Engineer: The target is a DinB-like domain-containing protein from Pedobacter.

Target sequence: MKTETLNKVTETTNELLKVVSALSEEQINKIPFEGSWTAGQVTDHISQSFDGVIKIVNDKAVPTERQPDKKIELIKSIFLDFTTKMSSPEFVLPAQPPHKKETLVDELKSLTKQMTDAINKQELSFIYTDFEIPGFGKFTRLEWINFLIYHMQRHTHQLKNIQQLV

Starting minibinder: MESIEDEILDLLMFLALQGKKNPEIFKKVREKLKKEGILPSENPEDAIKYVLLFIEKLAKNEPDFWEELEKIFSKKR

In silico complex, binder last:
């Protein structure tokens, strides 16, 4: 459980860092097409999400008798099916100041260490009870970490597409 | 965003983080939905419908908070 989760986080963040590091600061701040985020905005968004999940993982949780990974397949199933049945309201991030590449890279490295430390410290099978995503119920620490991993993987794919356009 | 899936995943992550920071607001909205007979489901389609109804209720009952969230999540010309 911990070793597999550590490997997934490390592999995911290494791929993300590789893409971000390959872009110049000018490319990071270039809008690739109308209505799109810049690579800097995407990377900053990932960092904010990363920090938020670290705080959840380090917060109090309790034992549960259910499988600690039970909802991961539910999350995957919803996203694969949702595109054919429902659409979310359209949202656009506010404009942000230009991003500094070195700051984005250093922040991602720091967050990766904080997450790997949290994974080593915490019981990943414990369930977090103070909050749940509306409609999805309560997640274990393992499920929160995997939700973050999916979020990062999707945005890393987005960054690779931006890389080809800037 | 390149796909609807990416937008839904971002919306879910955003709601999770905002609910963590603002638990009483989210609790009030959940209770209003519960009083209307609208409950969470482990059925995938119903879970997404619940999220959309939750957003609608949040926007109606907490419009200043919702406007702040829209600014964070949205970018406008």
């Amino acid at each position: 459980m911990k070793t597999e989760t550590l490997n997934k986080v490390t592999e995911t963040t290494n791929e993300l860092l590789k893409v971000v590091s390959a872009l110049s600061e000018e490319q990071i701040n270039k809008i690739p097409f109308e209505g799109s985020w810049t690579a800097g905005q995407v990377t900053d968004h990932i960092s904010q999400s990363f920090d938020g999940v670290i705080k959840i993982v380090n917060d109090k949780a309790v034992p549960t008798e259910r499988q600690p990974d039970k909802k991961i397949e539910l999350i995957k199933s919803i996203f694969l099916d949702f595109t054919t049945k429902m659409s979310s309201p359209e949202f656009v991030l506010p404009a942000q100041p230009p991003h500094k590449k070195e700051t984005l890279v250093d922040e991602l490295k720091s967050l990766t260490k904080q997450m790997t430390d949290a994974i080593n410290k915490q019981e990943l099978s414990f369930i977090y009870t103070d909050f749940e995503i509306p409609g999805f119920g309560k997640f274990t620490r393992l499920e929160w970490i995997n939700f973050l991993i999916y979020h990062m993987q999707r945005h890393t794919h987005q960054l690779k597409n931006i890389q080809q356009l800037v | 965003m390149e796909s609807i899936e990416d937008e839904i995943l971002d919306l879910l992550m955003f709601l999770a983080l905002q609910g963590k920071k603002n638990p009483e607001i989210f609790k009030k909205v959940r209770e209003k939905l519960k009083k209307e007979g609208i409950l969470p489901s482990e059925n995938p389609e119903d879970a997404i419908k619940y999220v959309l109804l939750f957003i609608e209720k949040l926007a109606k009952n907490e419009p200043d908070f919702w406007e702040e969230l829209e600014k964070i999540f949205s970018k406008k010309r």

Every structure and outcome here is a computed prediction, not a laboratory measurement.

For the first round, what does changing the binder's alanine 16 to glutamate do to binding?

Analyst: It reduces predicted binding. Neither version has a reliable placement on the target, so contacts cannot explain why. The starting design stays.

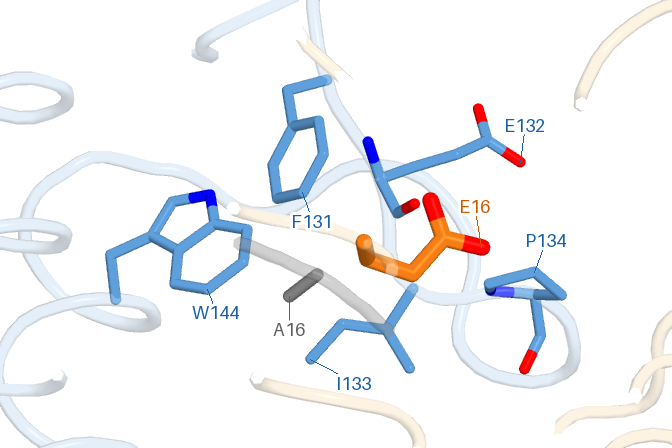
Alanine 16 to glutamate, with the old side chain gray, the new one orange, and target residues including Ile133 and Trp144 blue. Throughout, dashed lines are the polar contacts of just the one model drawn; the text goes by what most predictions agree on, which may be fewer bonds.

Engineer: Would glutamate 2 to serine with serine 74 to glutamate leave binding unaffected?

Analyst: No, predicted binding drops. The binder's position remains uncertain, and neither mutation can be blamed individually.

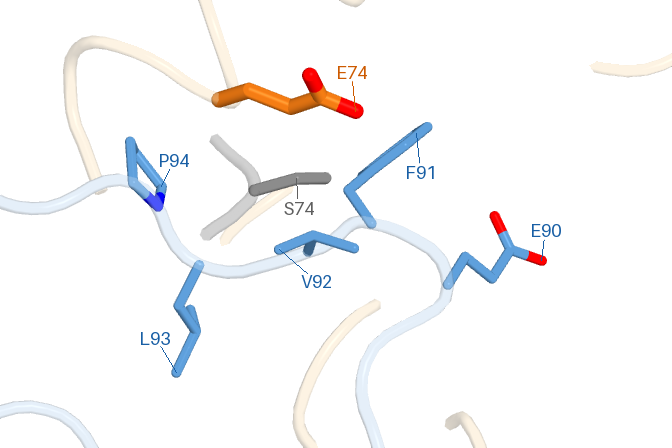
Serine 74 to glutamate, with target residues Glu90 through Pro94.

Engineer: Does combining glutamate 7 to serine, proline 40 to alanine and phenylalanine 54 to leucine enhance binding?

Analyst: No, it reduces modelled binding, again with no dependable contacts to interpret.

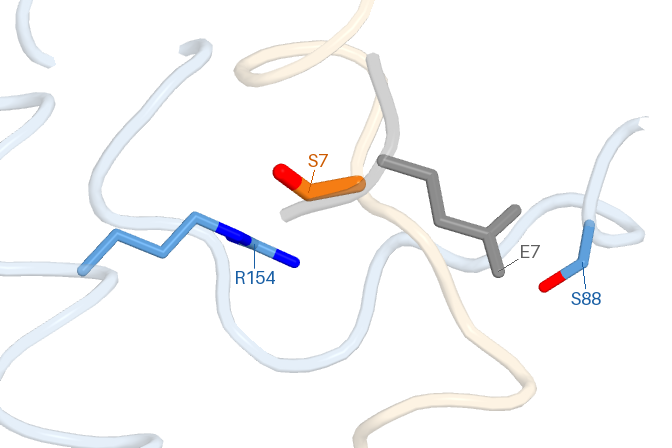
Glutamate 7 to serine, with target Ser88 and Arg154.

Engineer: Is glutamate 2 to tyrosine, with alanine 16 to glutamate and leucine 52 to methionine, an upgrade?

Analyst: No, it is a predicted downgrade, with the interface still unresolved. Both variants carrying Glu16 fare worse, although the other mutations may contribute here.

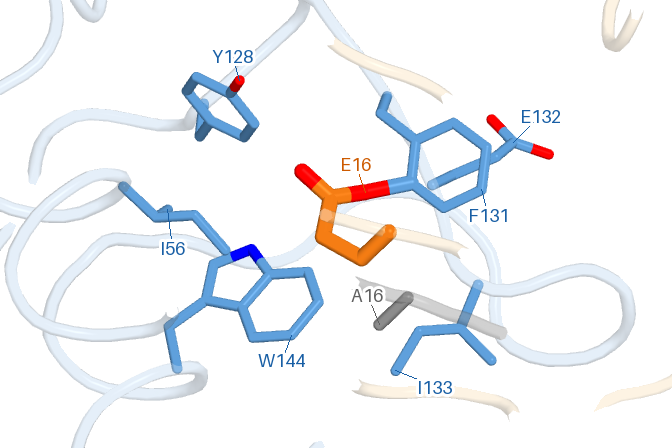
Alanine 16 to glutamate, with target residues including Ile56, Ile133 and Trp144.

Engineer: Summarise the effect of phenylalanine 26 to tryptophan, lysine 49 to leucine and phenylalanine 54 to valine.

Analyst: Weaker predicted binding. No trustworthy arrangement emerges to explain it, and the start remains the best design so far.

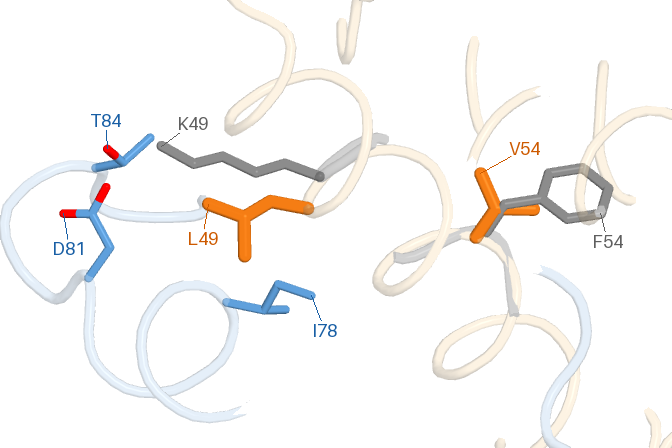
Lysine 49 to leucine and phenylalanine 54 to valine, with target Ile78, Asp81 and Thr84 and the old binder overlaid on the new pose.

Engineer: Is it true that glutamate 7 to tyrosine leaves binding unaffected?

Analyst: No, predicted binding rises. The binder now takes a defined position, with Tyr7 on its first helix resting against the target's Ser88 and Pro89. Aromatic rings often pack well against proline, so tyrosine plausibly offers a surface that the flexible, charged glutamate lacks. This mutation carries forward.

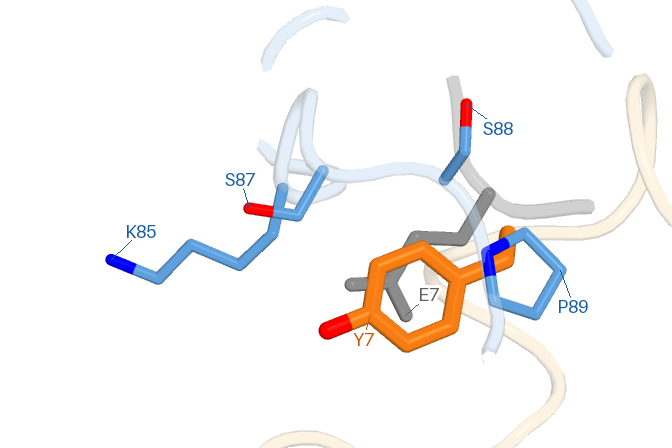
Glutamate 7 to tyrosine, with target Lys85, Ser87, Ser88 and Pro89.

Engineer: Does phenylalanine 73 to leucine enhance binding?

Analyst: No, computed binding is essentially unaltered. Either side chain on the binder's fourth helix meets the target's Phe91, suggesting that this contact does not need a second aromatic ring. Binder Glu5 also picks up target Phe82, without evident benefit. The binder keeps Phe73.

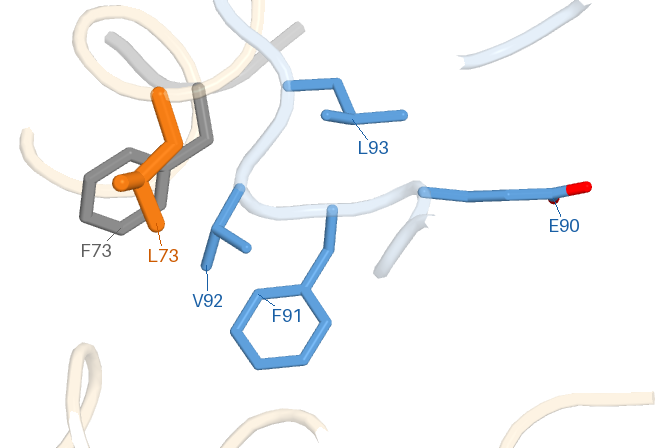
Phenylalanine 73 to leucine, with target residues Glu90 through Leu93.

Engineer: Is lysine 20 to tyrosine with serine 74 to glutamate an upgrade over the best design so far?

Analyst: Yes, it is a predicted upgrade, and both are kept. On the binder's first helix, Lys20 forms a salt bridge to target Asp59, hydrogen bonds to Tyr128 and touches Phe131. Tyr20 gives up the salt bridge and the Tyr128 bond, but hydrogen bonds to Asp59 and packs against it, Ile56 and Phe131. A ring with a polar tip seems suited to this mixed patch.

On the fourth helix, Ser74 has no consistent partner, while Glu74 only grazes target Val92, Leu93 and Pro94. The binder also shifts, separating its Leu9 from target Phe147 and its Leu12 from target Ile133. Neither mutation can take sole credit.

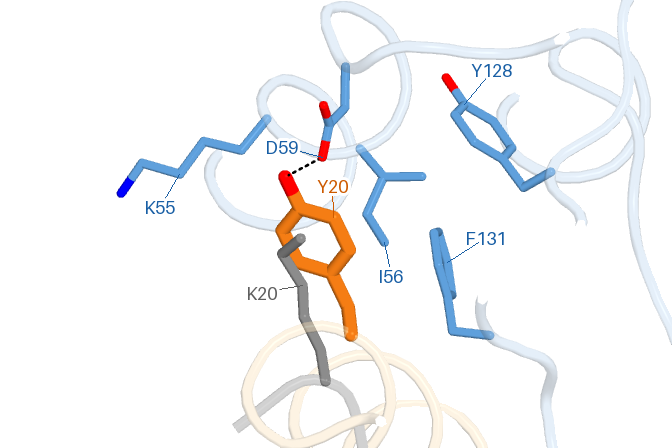
Lysine 20 to tyrosine, with target residues including Ile56, Asp59, Tyr128 and Phe131.

Engineer: What is the binding consequence of phenylalanine 54 to glutamine?

Analyst: Predicted binding falls sharply. Phe54, on the binder's third helix, lies against target Pro134, and with glutamine the binder no longer docks convincingly. A polar amide probably cannot replace the ring's packing against proline, and it might also loosen the binder's own fold. Phe54 stays.

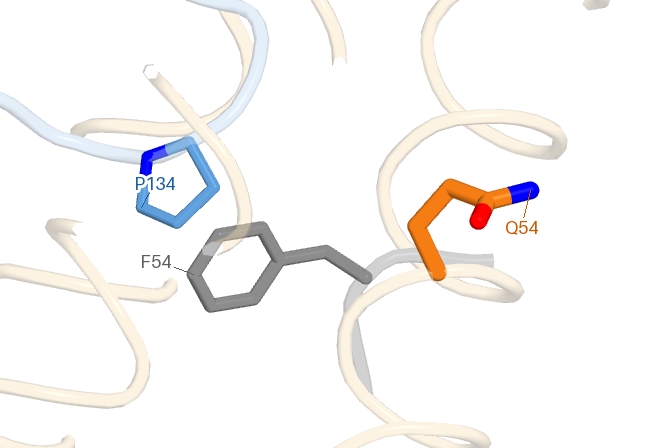
Phenylalanine 54 to glutamine, overlaid on the earlier pose beside target Pro134.

Engineer: Would isoleucine 4 to alanine, proline 23 to alanine and lysine 76 to arginine leave binding unchanged?

Analyst: No, modelled binding rises, and all three carry forward. On the first helix, Ile4 has no stable contact, whereas Ala4 nestles against target Met86, Ser87 and Ser88. On the second, Pro23 only brushes target Asp130 and Phe131, while Ala23 sits against Phe131. On the fourth, Lys76 has packing and a backbone hydrogen bond with target Trp37, which Arg76 trades for packing and a hydrogen bond with Gln48.

The binder repositions too. Its Glu5 reaches target Thr84, its Ile8 meets target Met86, and its Asp6 forms a salt bridge to target Arg154, though its Met13 leaves target Val53. The smaller side chains may allow a closer approach, but the three effects cannot be separated.

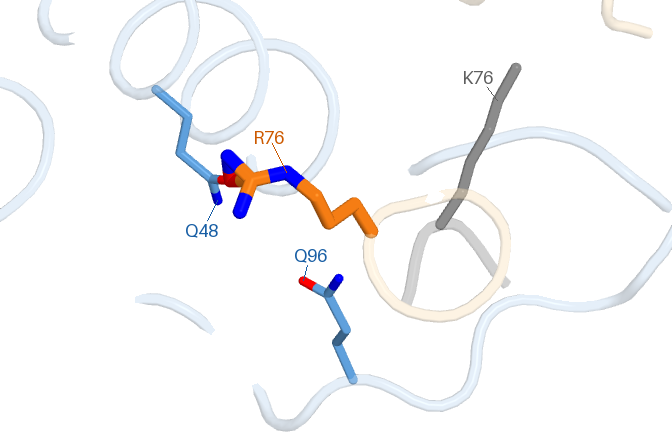
Lysine 76 to arginine, with target Gln48 and Gln96 and the old binder overlaid on the new pose.

Engineer: Does alanine 47 to threonine enhance binding?

Analyst: No, it greatly reduces predicted binding and is set aside. Ala47, on the third helix, touches target Phe136, and Thr47 touches Gly135 as well. However, binder Glu5 loses target Thr84, and binder Pro44 loses target Ile78. The larger, branched side chain may disturb how this particular design sits, though these modest changes hardly explain so large a drop.

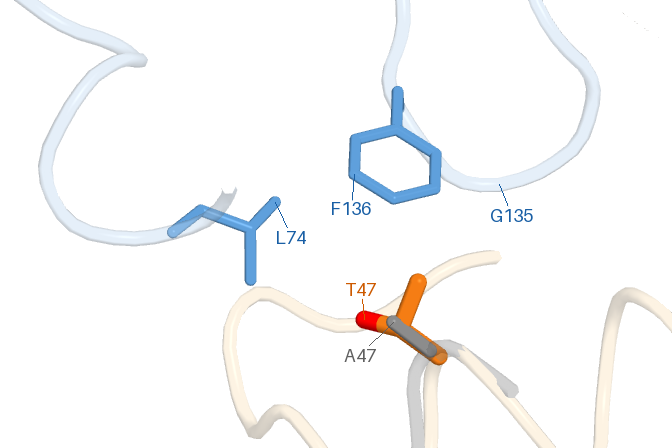
Alanine 47 to threonine, with target Leu74, Gly135 and Phe136.

Engineer: Is glutamate 5 to isoleucine with aspartate 10 to leucine an upgrade?

Analyst: No, it is a large predicted downgrade, and neither is kept. Both positions lie on the first helix. Glu5 packs against target Thr84 and Lys85 and hydrogen bonds to the Met86 backbone. Asp10 sits against target His45 and hydrogen bonds to it and His155. Hydrocarbon side chains cannot make those bonds, which may be why the variant has no dependable placement.

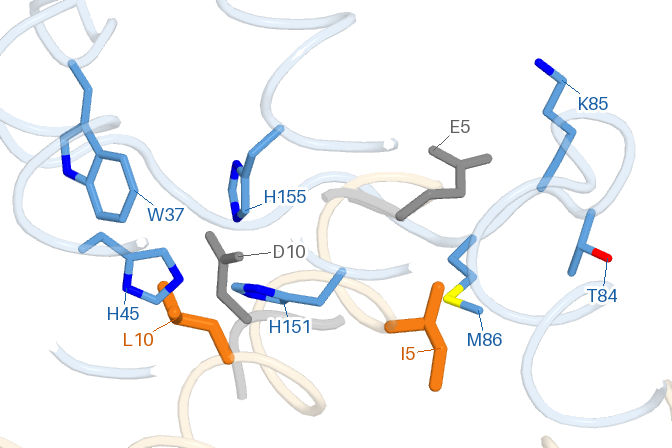
Aspartate 10 to leucine and glutamate 5 to isoleucine, overlaid on the earlier pose with target residues including His45, Met86 and His155.

Engineer: Summarise what methionine 13 to leucine with leucine 17 to valine does.

Analyst: Predicted binding is much weaker, so both are dropped. On the first helix, Met13 fits against target Ser49, Phe147 and His151, and Leu17 covers target Gly52. The variant's docking is uncertain. Both replacements remain hydrophobic, so shape and reach probably matter: leucine branches where methionine is slender, and valine is shorter than leucine and less suited to helices. Either could be responsible.

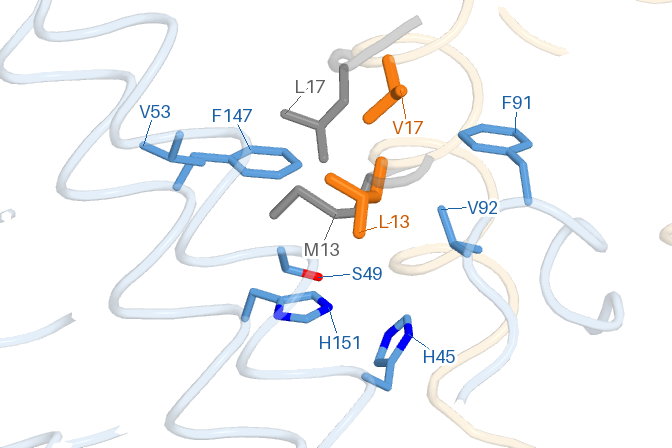
Methionine 13 to leucine and leucine 17 to valine, with target residues including Ser49, Val53, Phe147 and His151.

Engineer: Is binding unaffected by aspartate 10 to lysine with proline 40 to histidine?

Analyst: No, computed binding drops steeply, and the pair is discarded. With no credible placement, neither Asp10's bonds to the target histidines nor the contact between binder loop residue Pro40 and target Gly135 can be traced. Both variants that replace Asp10 fare far worse, suggesting that the histidines favor a short acid, although each includes another mutation.

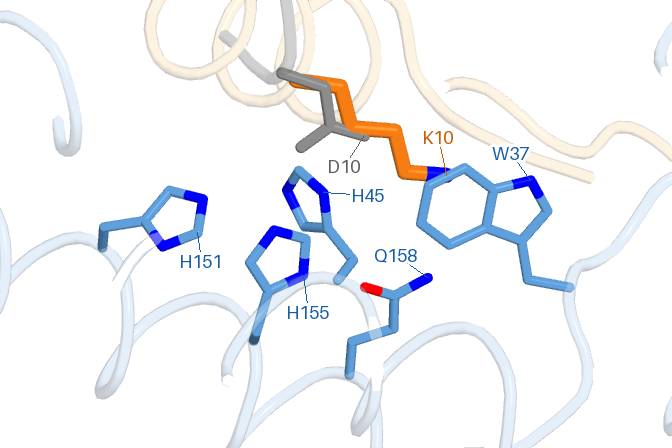
Aspartate 10 to lysine, with target residues including His45, His151 and His155.

Engineer: Does glutamate 5 to tyrosine with alanine 47 to threonine enhance binding?

Analyst: Yes, it enhances predicted binding, and both are kept. Tyr5 loses glutamate's contact with target Lys85 and its bond to the Met86 backbone. Instead it hydrogen bonds to the target's Ile78 backbone and lies against Thr84, Met86 and Arg154. Thr47 reaches target Leu74, Ile78 and Gly135 in addition to Phe136. Binder Leu17, Tyr20 and Phe26 gain target Val53, Tyr128 and Phe131 respectively, while binder Leu9 and Pro44 lose target Ile78.

Thr47 alone fares far worse in the same design, so Tyr5 accounts for the reversal, perhaps by bridging several parts of the target. Whether Thr47 helps alongside it is unknown.

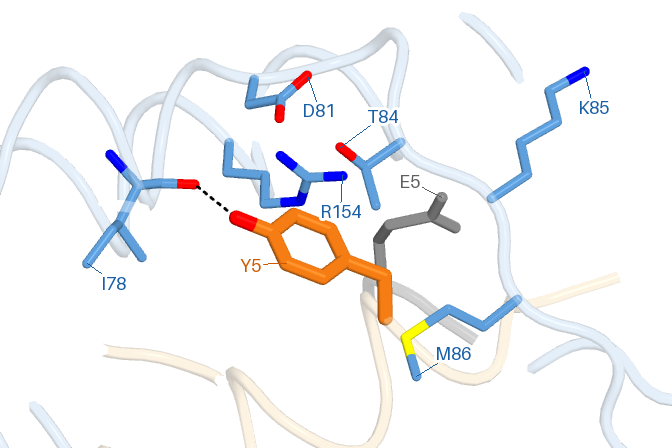
Glutamate 5 to tyrosine, with target residues including Ile78, Thr84, Met86 and Arg154.

Engineer: Is lysine 34 to arginine an upgrade?

Analyst: No, it is a predicted sideways move, and Lys34 stays. Neither side chain on the second helix steadily engages the target, and the charge is preserved. Binder Lys75 loses a backbone hydrogen bond to target Gln96 without apparent cost.

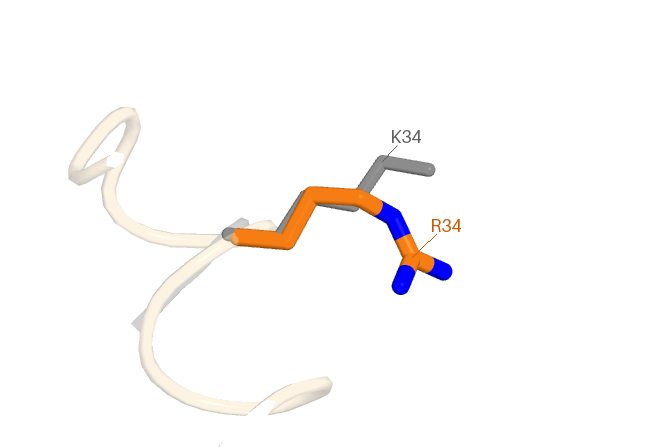
Lysine 34 to arginine, with no target residue close enough to draw.

Engineer: Which design is best overall?

Analyst: The one from round 15, with a confidently modelled interface and far better predicted binding than the start. Its new residues are Ala4, Tyr5, Tyr7, Tyr20, Ala23, Thr47, Glu74 and Arg76.

Final sequence: MESAYDYILDLLMFLALQGYKNAEIFKKVREKLKKEGILPSENPEDTIKYVLLFIEKLAKNEPDFWEELEKIFEKRR

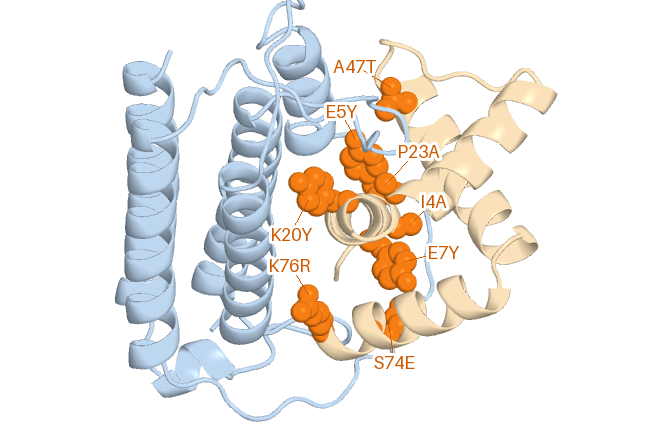
The final complex, with the target pale blue, the binder pale orange and side chains that differ from the start as orange spheres.

Engineer: What does this target want from a binder?

Analyst: The predictions favor a first helix that combines close packing with specific polar bonds. Tyrosines at binder positions 5 and 20 supply both, bonding to the target's Ile78 backbone and Asp59. Short acids at binder positions 6 and 10 meet target Arg154 and the His45 and His155 pair. Binder Met13 and Leu17 provide hydrophobic reach, while the small Ala16 faces target Ile133, Trp144 and Phe147. The binder's Tyr7 helps when introduced, although it is not among the final contacts.

Elsewhere, the favored design places its aromatic Phe54 against target Pro134, its Ala23 and Phe26 against target Phe131, and its Arg76 against target Gln48.

In the binder, the predictions argue against glutamate at 16, glutamine at 54, and threonine at 47 without Tyr5. They also disfavor replacing Asp10 or reshaping Met13 and Leu17, though that evidence comes only from paired mutations.